The target is a PBS lyase HEAT domain repeat-containing protein from Methanococcales, possibly a single domain of it.

Target sequence: MNYKKMFRLGNRSKLKALKEIYNKDVDEILELEILEDVFTLVRETKEKDLEDIIYEFQTFDPKNREIIALGIKIIGKVGEKYVEEVYNYIPFLIKSLDSEFEVIRYASAEALAKIPSKLTIYAYPKLIKNMDNKVYADALVSLIFKAENKEAILLELYKNFDSFYSLYVLKKIAEIDKNLVYDFIPLVLKHINKEEAKEFLRYLKGYDDKV

Starting antibody Fv, numbered sequentially along each chain: VH: DVQLQESGPSLVKPSQTLSLTCSVTGDSRSSYRVSWIRKFPGNRLEYMGYVRYRGSTYYNPSLKSRISITRDTSKNQYYLDLNSVTTEDTATYYCANGFMDYWGQGTLVTVSA VL: DIVLTQSPATLSVTPGNSVSLSCRASQSVDFGLHWYQQKSHESPRLLIKFAFESESGIPSRFSGSGSGTDFTLSINSVETEDFGMYFCQQSKSKVYTFGGGTKLEIK

Modelled complex:
């Protein structure tokens, strides 16, 4: 159990160490006193360069993006229970939503959804702009649950109501509180050729007044 | 609800070891880290260190040669030992749970000949 | 060590007025700045975590702002129970440090 030494080796050893750490319960992870080392590995590992291109085509070793994503998942797992242990890493997780690699973006979105902090809510503009992905859509719903004032998020969703999962997110919001979505009806009608839009309108009008 | 209470001597002679106990009750098992903090005359606060439930510790480097923080999980008690005290160690000593969300009442320890 | 400088050292205010307390860090602590209240003969009470996240049960008249090196605790419409000492504390470094405090007293 010399994880700090393994982090200084190649990607195979790094990923092995991260997998072992990720499979531990959160309190065990904290007792290792390695969370800062995990974050340093995530922050300092380059997502892509010329060697990564060559590596991707010519070797069986794990890629840098897999190391980064698993490190982010560890941070999210710990932060779900002990937000104070990862609070300073939240700005990096929000920035990681801009990664060109979906494995990194999805790990970041899932981590931000799990961490019970008001700071994570600042991720919503980036999530809304990429809702052709269900992981982002689900993370956005989680952020909406956490927000005390949902108005800014709903306005941004309204202005960017053109993603594959926009209707899905709106339906999930309606399941929380139908009153939050009535202003969207004119916009949903513009999409009436989609079965999801018809189902949404039937849900609002019909059957389920009690939820 | 978590409740913490410090106990131990109120007077310690120079060069002796200051030993305090923190008793924790009402724990919902949300956090098992206990910290020690002291407040000097004149309102200056100093973080001393912590122990986690499974025994890993952190000590303020300014105290590292003199401090020991331990626990007895069967009694849910946490212990502070500060060796070789001087009058400069006169302070109110607190224990706190988690990220210092809940503090004990504090105990004044005077170091005097 | 990260030095936290609180100003003013003492702040005299008439109940009902609003005040702001300053905490400046010697280097960036990101959002890792926390505010405590300590009344005479009481233990410290955590008010605000991570610059602006209020603890449960803290009156809404207390709010925090700032990031990096400059932080503010604001108290809207000070009440008589608010008088006492206020401390900031950083957690960016494991060597947690506290500010020297601001004494809030009745004018």
């Amino acid at each position: 159990m010399n994880y700090k030494k393994m982090f200084r080796l190649g990607n195979r050893s790094k990923l092995k160490a991260l997998k072992e750490i990720y499979n531990k319960d959160v309190d065990e992870i904290l007792e290792l006193e390695i969370l800062e080392d995990v974050f340093t590995l995530v922050r300092e590992t380059k997502e892509k360069d010329l060697e990564d291109i060559i590596y991707e085509f010519q070797t069986f070793d794990p890629k840098n993006r897999e190391i980064i994503a698993l490190g982010i998942k560890i941070i999210g797992k710990v932060g779900e229970k002990y937000v104070e242990e990862v609070y300073n890493y939240i700005p990096f997780l929000i920035k990681s939503l801009d990664s060109e690699f979906e494995v990194i973006r999805y790990a970041s979105a899932e981590a931000l959804a799990k961490i019970p902090s008001k700071l994570t809510i600042y991720a919503y503009p980036k999530l809304i702009k990429n809702m052709d992905n269900k992981v982002y859509a689900d993370a956005l719903v989680s952020l909406i649950f956490k927000a005390e004032n949902k108005e800014a998020i709903l306005l941004e969703l309204y202005k960017n109501f053109d993603s594959f999962y926009s209707l899905y997110v709106l339906k999930k919001i309606a399941e929380i509180d139908k009153n939050l979505v009535y202003d969207f009806i004119p916009l949903v009608l513009k999409h009436i050729n989609k079965e999801e839009a018809k189902e949404f309108l039937r849900y609002l009008k019909g059957y389920d007044d009690k939820v | 609800d978590v409740q913490l209470q410090e106990s131990g001597p109120s007077l310690v002679k120079p060069s002796q070891t200051l030993s305090l106990t923190c008793s924790v009750t009402g724990d919902s098992r949300s956090s098992y880290r206990v910290s020690w903090i002291r407040k000097f005359p004149g309102n200056r606060l100093e973080y001393m260190g912590y122990v986690r439930y499974r025994g890993s510790t952190y000590y303020n480097p300014s105290l590292k040669s003199r401090i020991s923080i331990t626990r007895d999980t069967s009694k849910n008690q946490y212990y502070l030992d500060l060796n070789s005290v001087t009058t400069e160690d006169t302070a109110t000593y607190y224990c706190a749970n988690g990220f210092m969300d809940y503090w004990g009442q504090g105990t004044l320890v005077t170091v005097s000949a | 060590d990260i030095v936290l400088t609180q100003s003013p050292a003492t702040l005299s205010v008439t109940p009902g007025n609003s005040v702001s307390l300053s905490c400046r860090a010697s280097q960036s602590v990101d959002f890792g700045l926390h505010w405590y209240q300590q009344k005479s003969h009481e233990s410290p009470r955590l008010l605000i975590k991570f610059a602006f996240e209020s603890e449960s049960g803290i009156p809404s008249r207390f709010s925090g702002s700032g990031s990096g090196t400059d932080f503010t605790l604001s108290i809207n419409s000070v009440e008589t129970e608010d008088f006492g000492m206020y401390f900031c504390q950083q957690s960016k470094s494991k060597v947690y440090t506290f500010g020297g405090g601001t004494k809030l007293e009745i004018k």

All structures and outcomes here are computational predictions, and none is a laboratory measurement.

Variant 1, light-chain p.Lys92Arg in CDR-L3, is expected to leave affinity essentially unchanged. Both basic side chains only graze target Asn88, and heavy-chain Tyr32 gains packing against target Leu30. The starting design remains the running best.

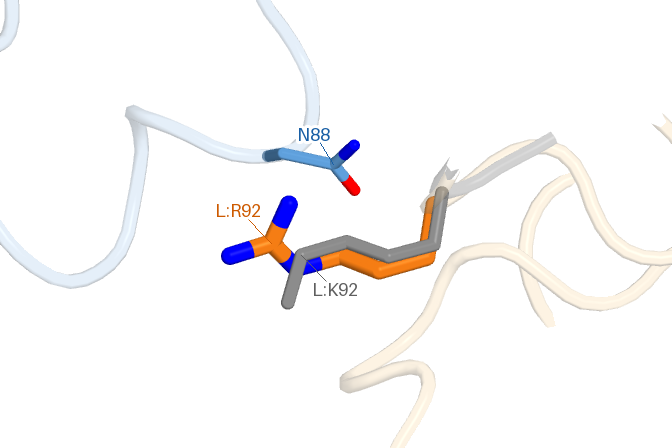
Light-chain p.Lys92Arg beside target Asn88, with the old side chain gray, the new one orange and target residues blue. The close-ups each come from a single predicted structure, whose polar contacts are dashed; some don't hold up in repeat predictions, and the text doesn't count them.

In variant 2, light-chain p.Asp30Ser in CDR-L1 is expected to enhance affinity. The aspartate brushes target Asn88, whereas the serine brushes target Pro91. Elsewhere, heavy-chain Tyr32 packs against target Leu30 and heavy-chain Ser56 gains a hydrogen bond to target Glu33. The weak local contacts explain little, although removing a negative charge may suit this acidic surface. This becomes the running best.

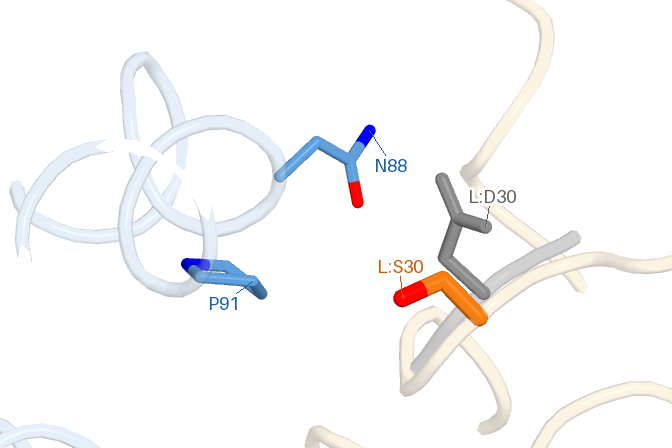
Light-chain p.Asp30Ser with target Asn88 and Pro91.

Variant 3 pairs light-chain p.Phe50Leu and p.Phe52Ile in CDR-L2 and is expected to reduce affinity greatly. Light-chain residue 50 keeps target Tyr87 but trades target Glu84 for Leu119, while residue 52 moves from target Leu119 to Tyr122. The pose shifts, breaking the salt bridge from light-chain Lys49 to target Glu84 and the contacts of light-chain Glu53 with target Tyr87. Flat rings may seat this loop better than branched side chains. The pair is dropped.

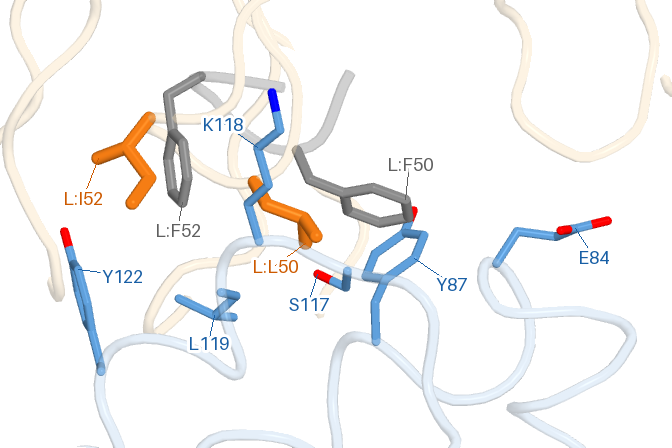
Light-chain p.Phe50Leu and p.Phe52Ile near target Glu84, Tyr87, Leu119 and Tyr122.

For variant 4, light-chain p.Phe31Met with p.Lys94His, affinity is expected to fall sharply. In the running best, light-chain Phe31 lies against target Tyr87 and Leu119, and light-chain Lys94 forms a salt bridge with target Glu33. The variant cannot be placed reliably, so its contacts are unknown. Losing the ring, the positive charge or both could be responsible, and neither change is kept.

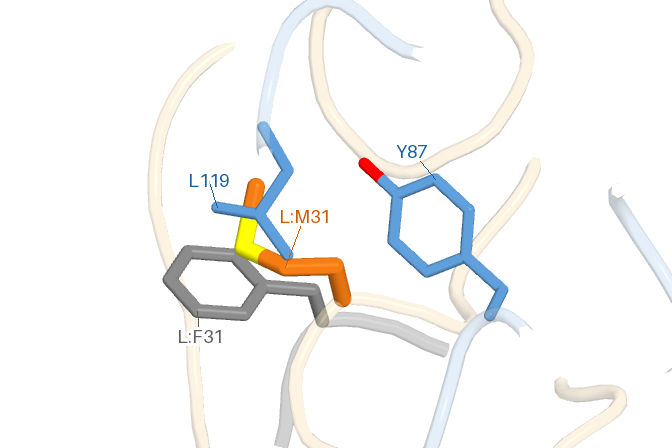
Light-chain p.Phe31Met, overlaid on the earlier design's pose, with target Tyr87 and Leu119.

Light-chain p.Phe31Tyr and p.Lys92Tyr, combined in variant 5, are expected to enhance affinity. Light-chain Tyr31 retains packing with target Leu119 but loses Tyr87, and light-chain Tyr92, like the lysine, scarcely reaches target Asn88. These contacts do not account for the gain, and neither change can be credited alone. Both enter the running best.

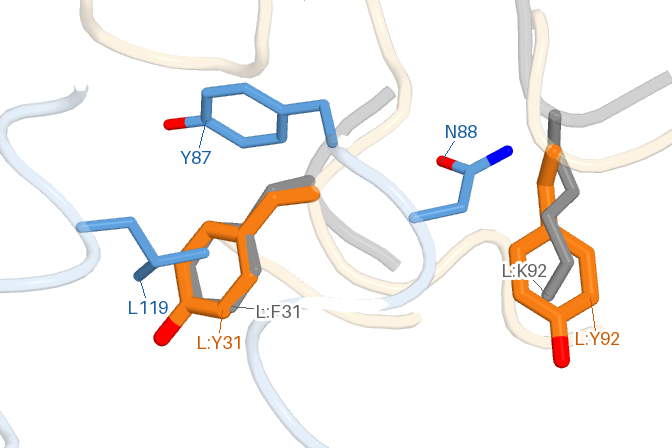
Light-chain p.Phe31Tyr and p.Lys92Tyr with target Tyr87, Asn88 and Leu119.

Variant 6 carries heavy-chain p.Ser56Asn and light-chain p.Tyr31Trp, and a large reduction in affinity is expected. In CDR-H2, the serine hydrogen-bonds to target Glu31 and Glu33 and packs against Glu31; the asparagine makes only a hydrogen bond to the Glu31 backbone. Heavy-chain Tyr50 loses packing with target Glu33, and heavy-chain Arg52 loses its bond to the target Leu30 backbone. The tryptophan adds target Tyr87 and Pro91 to its Leu119 contact, so broader packing does not guarantee improvement. Either side chain may be too large, and both are discarded.

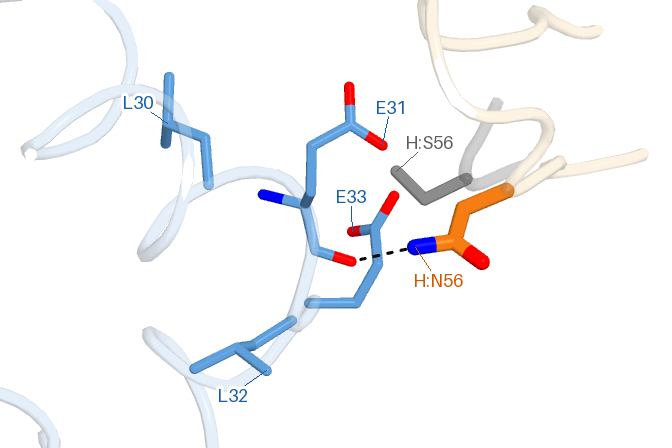
Heavy-chain p.Ser56Asn with target Leu30, Glu31, Leu32 and Glu33.

With heavy-chain p.Ser56Ala and light-chain p.Glu55Val, variant 7 is expected to enhance affinity. The alanine gives up the hydroxyl's hydrogen bonds but keeps the backbone bond to target Glu31 and packs against Glu31 and Glu33. Small size may therefore matter more here than polarity. Light-chain residue 55 has no persistent target contact in either form, but another negative charge is removed and neighbouring light-chain Ser54 gains a hydrogen bond to target Lys118. The two contributions cannot be separated, and both changes are carried forward.

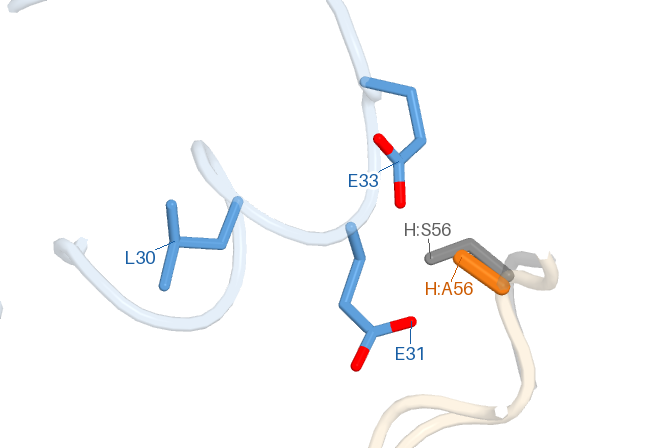
Heavy-chain p.Ser56Ala with target Leu30, Glu31 and Glu33.

Affinity is expected to stay about the same in variant 8, heavy-chain p.Gly55Ala. The glycine backbone hydrogen-bonds to target Glu31, which the alanine only skims. That one bond appears dispensable, perhaps because adjacent CDR-H2 residues also hold this glutamate. The running best keeps glycine.

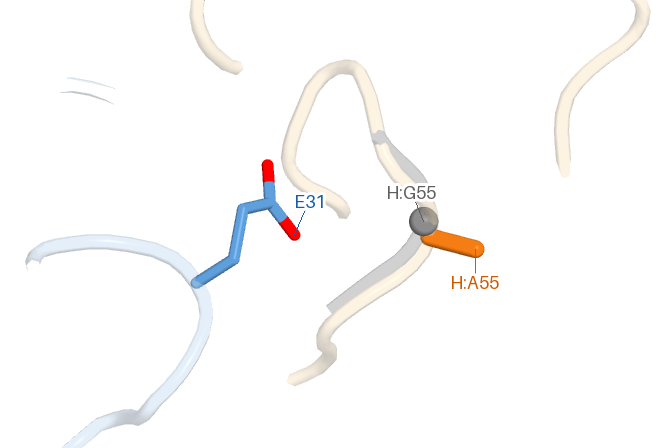
Heavy-chain p.Gly55Ala beside target Glu31.

Variant 9, heavy-chain p.Arg54Phe with light-chain p.Phe50Tyr, is expected to reduce affinity substantially. The new phenylalanine still packs against target Glu31 but lacks the arginine's backbone hydrogen bond to it, and the tyrosine keeps target Tyr87 but loses Glu84. The binder repositions, detaching heavy-chain Tyr50 from target Glu33 and heavy-chain Arg52 from the target Leu30 backbone. A positive charge plausibly suits this spot, since the arginine pairs with target Asp25 and Glu28 in the starting design, though not in the running best. Neither change is retained.

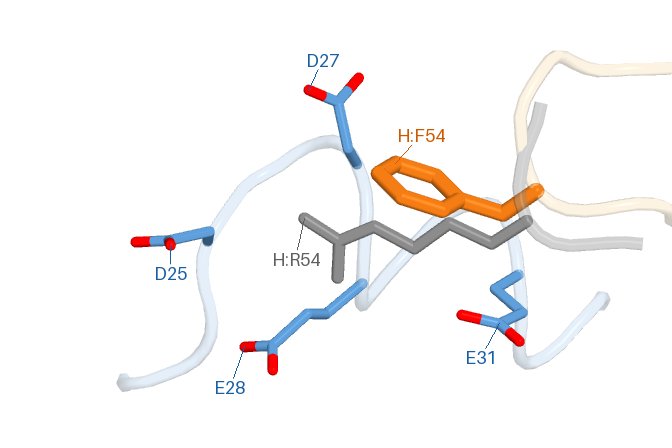
Heavy-chain p.Arg54Phe near target Asp25, Asp27, Glu28 and Glu31.

Heavy-chain p.Arg52Lys, alone in variant 10, is expected to reduce affinity. The arginine forms salt bridges with both target Glu33 and Glu85. Lysine preserves the Glu33 bridge, the bond to the target Leu30 backbone and packing with target Glu31, but loses the Glu85 bridge and packing with Leu30 and Glu33. The broad guanidinium group probably spans two carboxylates in a way a single amine cannot. Arginine stays.

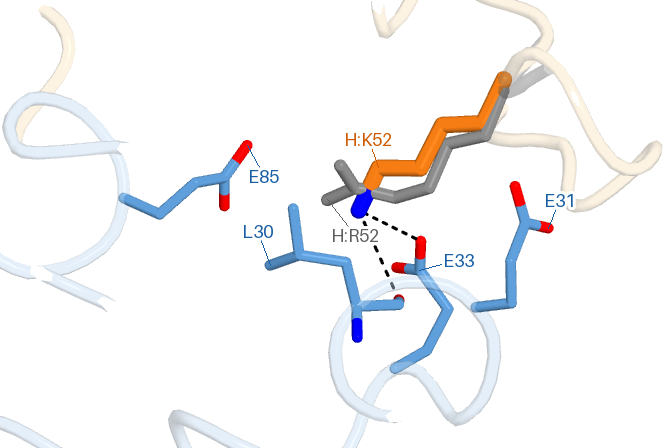
Heavy-chain p.Arg52Lys with target Leu30, Glu31, Glu33 and Glu85.

In variant 11, heavy-chain p.Arg52Tyr and light-chain p.Phe50Ile are expected to reduce affinity markedly. The tyrosine preserves the arginine's packing and its bond to the target Leu30 backbone but forms neither salt bridge. The isoleucine adds target Val83 to the contacts with Glu84 and Tyr87, while light-chain Glu53 loses its hydrogen bond to Tyr87. New light-chain contacts with target Tyr87 and Asn88 do not compensate. The result fits a need for arginine, although the isoleucine may contribute, and the variant is set aside.

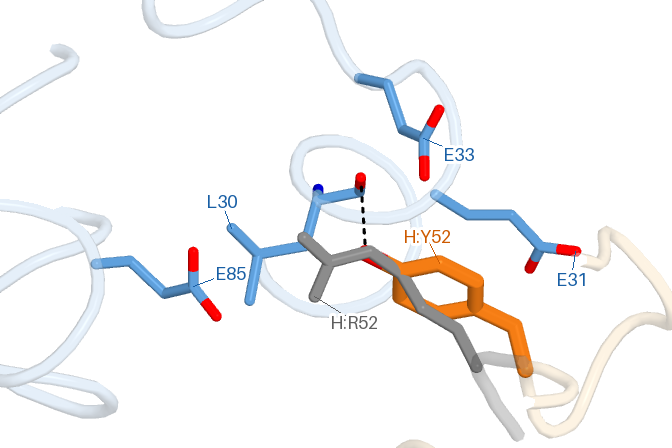
Heavy-chain p.Arg52Tyr with target Leu30, Glu31, Glu33 and Glu85.

Variant 12 combines heavy-chain p.Arg33Lys in CDR-H1 with light-chain p.Phe50Tyr, and affinity is expected to decline. The lysine maintains the salt bridge to target Glu85, and the tyrosine still packs against target Glu84 and Tyr87. Nearby, however, light-chain Lys49 loses its bridge to Glu84, light-chain Phe52 leaves target Leu119, and light-chain Glu53 stops packing against Tyr87. Despite a few gains elsewhere, the added hydroxyl may unsettle CDR-L2, though its effect is not isolated. The running best stands.

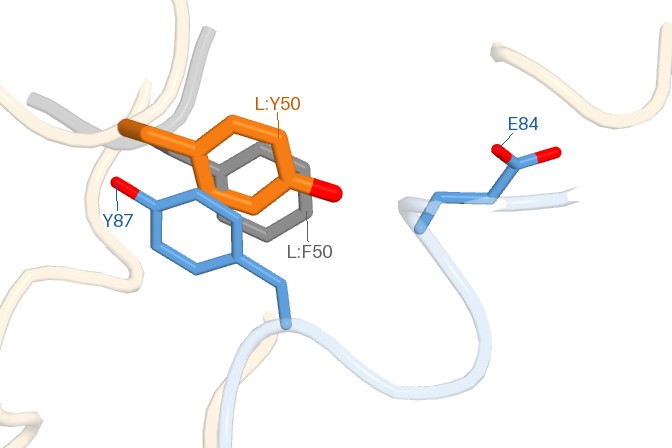
Light-chain p.Phe50Tyr with target Glu84 and Tyr87.

Heavy-chain p.Tyr50Trp and p.Phe99Pro, together in variant 13, are expected to reduce affinity steeply. Tryptophan packs against target Glu33 without the tyrosine's hydrogen bond, and the proline in CDR-H3 hardly reaches target Glu84, which the phenylalanine lies against. Heavy-chain Tyr53 and Gly55 also lose backbone bonds to target Glu31. These losses presumably outweigh new light-chain contacts with target Asn88 and Glu148. Both changes are left out.

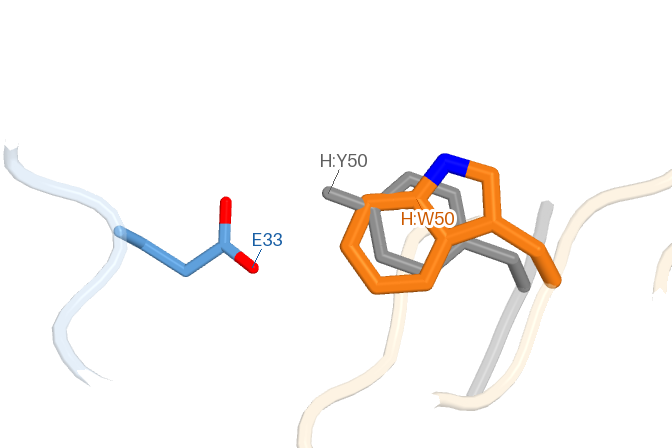
Heavy-chain p.Tyr50Trp beside target Glu33.

Variant 14, heavy-chain p.Tyr32Lys, is expected to have little effect on affinity. The tyrosine packs against target Leu30 and Tyr82 and hydrogen-bonds to target Glu85, whereas the lysine makes no lasting contact. Heavy-chain Ser31 takes up a hydrogen bond and packing with Glu85, which may offset the loss. Tyrosine is retained.

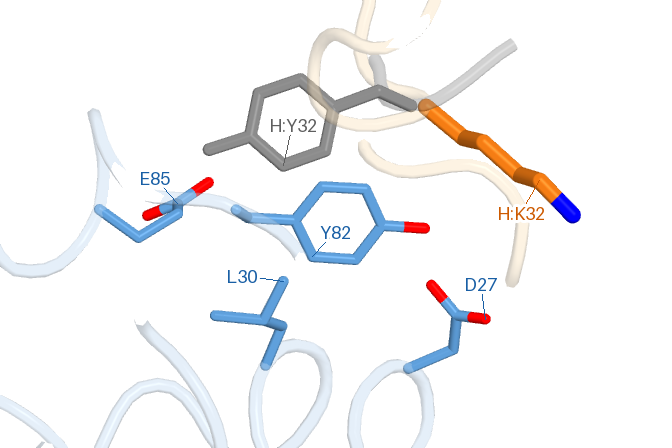
Heavy-chain p.Tyr32Lys near target Asp27, Leu30, Tyr82 and Glu85.

For variant 15, heavy-chain p.Gly55Gln with light-chain p.Lys49Arg in the framework, reduced affinity is expected. The glutamine forfeits the glycine's backbone bond to target Glu31, but so does the tolerated alanine. The arginine preserves the salt bridge to target Glu84, while light-chain Ser54 loses its bond to target Lys118. Extra bulk at either site could be responsible, but the contacts do not settle it. Neither change is adopted.

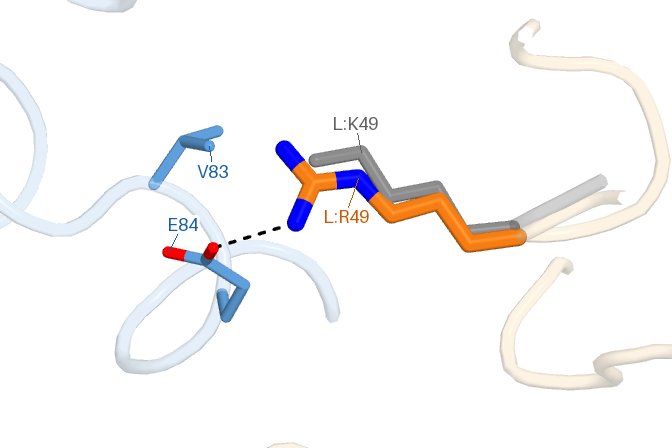
Light-chain p.Lys49Arg with target Val83 and Glu84.

The best design overall is variant 7, which carries heavy-chain p.Ser56Ala and light-chain p.Asp30Ser, p.Phe31Tyr, p.Glu55Val and p.Lys92Tyr. Its interface is confidently predicted, and its expected affinity is far higher than that of the starting design.

Final sequence: VH: DVQLQESGPSLVKPSQTLSLTCSVTGDSRSSYRVSWIRKFPGNRLEYMGYVRYRGATYYNPSLKSRISITRDTSKNQYYLDLNSVTTEDTATYYCANGFMDYWGQGTLVTVSA VL: DIVLTQSPATLSVTPGNSVSLSCRASQSVSYGLHWYQQKSHESPRLLIKFAFESVSGIPSRFSGSGSGTDFTLSINSVETEDFGMYFCQQSYSKVYTFGGGTKLEIK

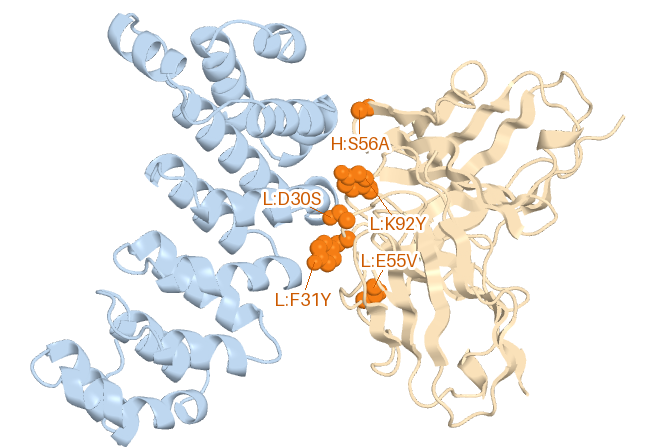
The final complex, with the target pale blue, the binder pale orange and side chains that differ from the start as orange spheres.

The predictions favor a binder that meets this target's glutamates with well-placed positive charges. Heavy-chain Arg52, bridging target Glu33 and Glu85, has the clearest support. Heavy-chain Arg33 also pairs with Glu85, light-chain Lys49 with target Glu84, and light-chain Lys94 with Glu33. Around target Glu31 and Glu33, the favored CDR-H2 offers backbone hydrogen bonds, the Tyr50 hydroxyl, Arg54 and small residues at 55 and 56. On the helical patch of target Glu84, Tyr87, Lys118 and Leu119, the preferred side chains are aromatic: light-chain Tyr31, Phe50 and Phe52, and heavy-chain Phe99. Light-chain Glu53 adds hydrogen bonds to target Tyr87, Ser117 and the Lys118 backbone.

The predictions argue against replacing heavy-chain Arg52, even with lysine, and against aspartate at light-chain 30. More tentatively, because the evidence comes from paired changes, they disfavor removing the interface rings, replacing light-chain Phe50, introducing tryptophan at light-chain 31 or heavy-chain 50, and placing larger residues at heavy-chain 55 or 56.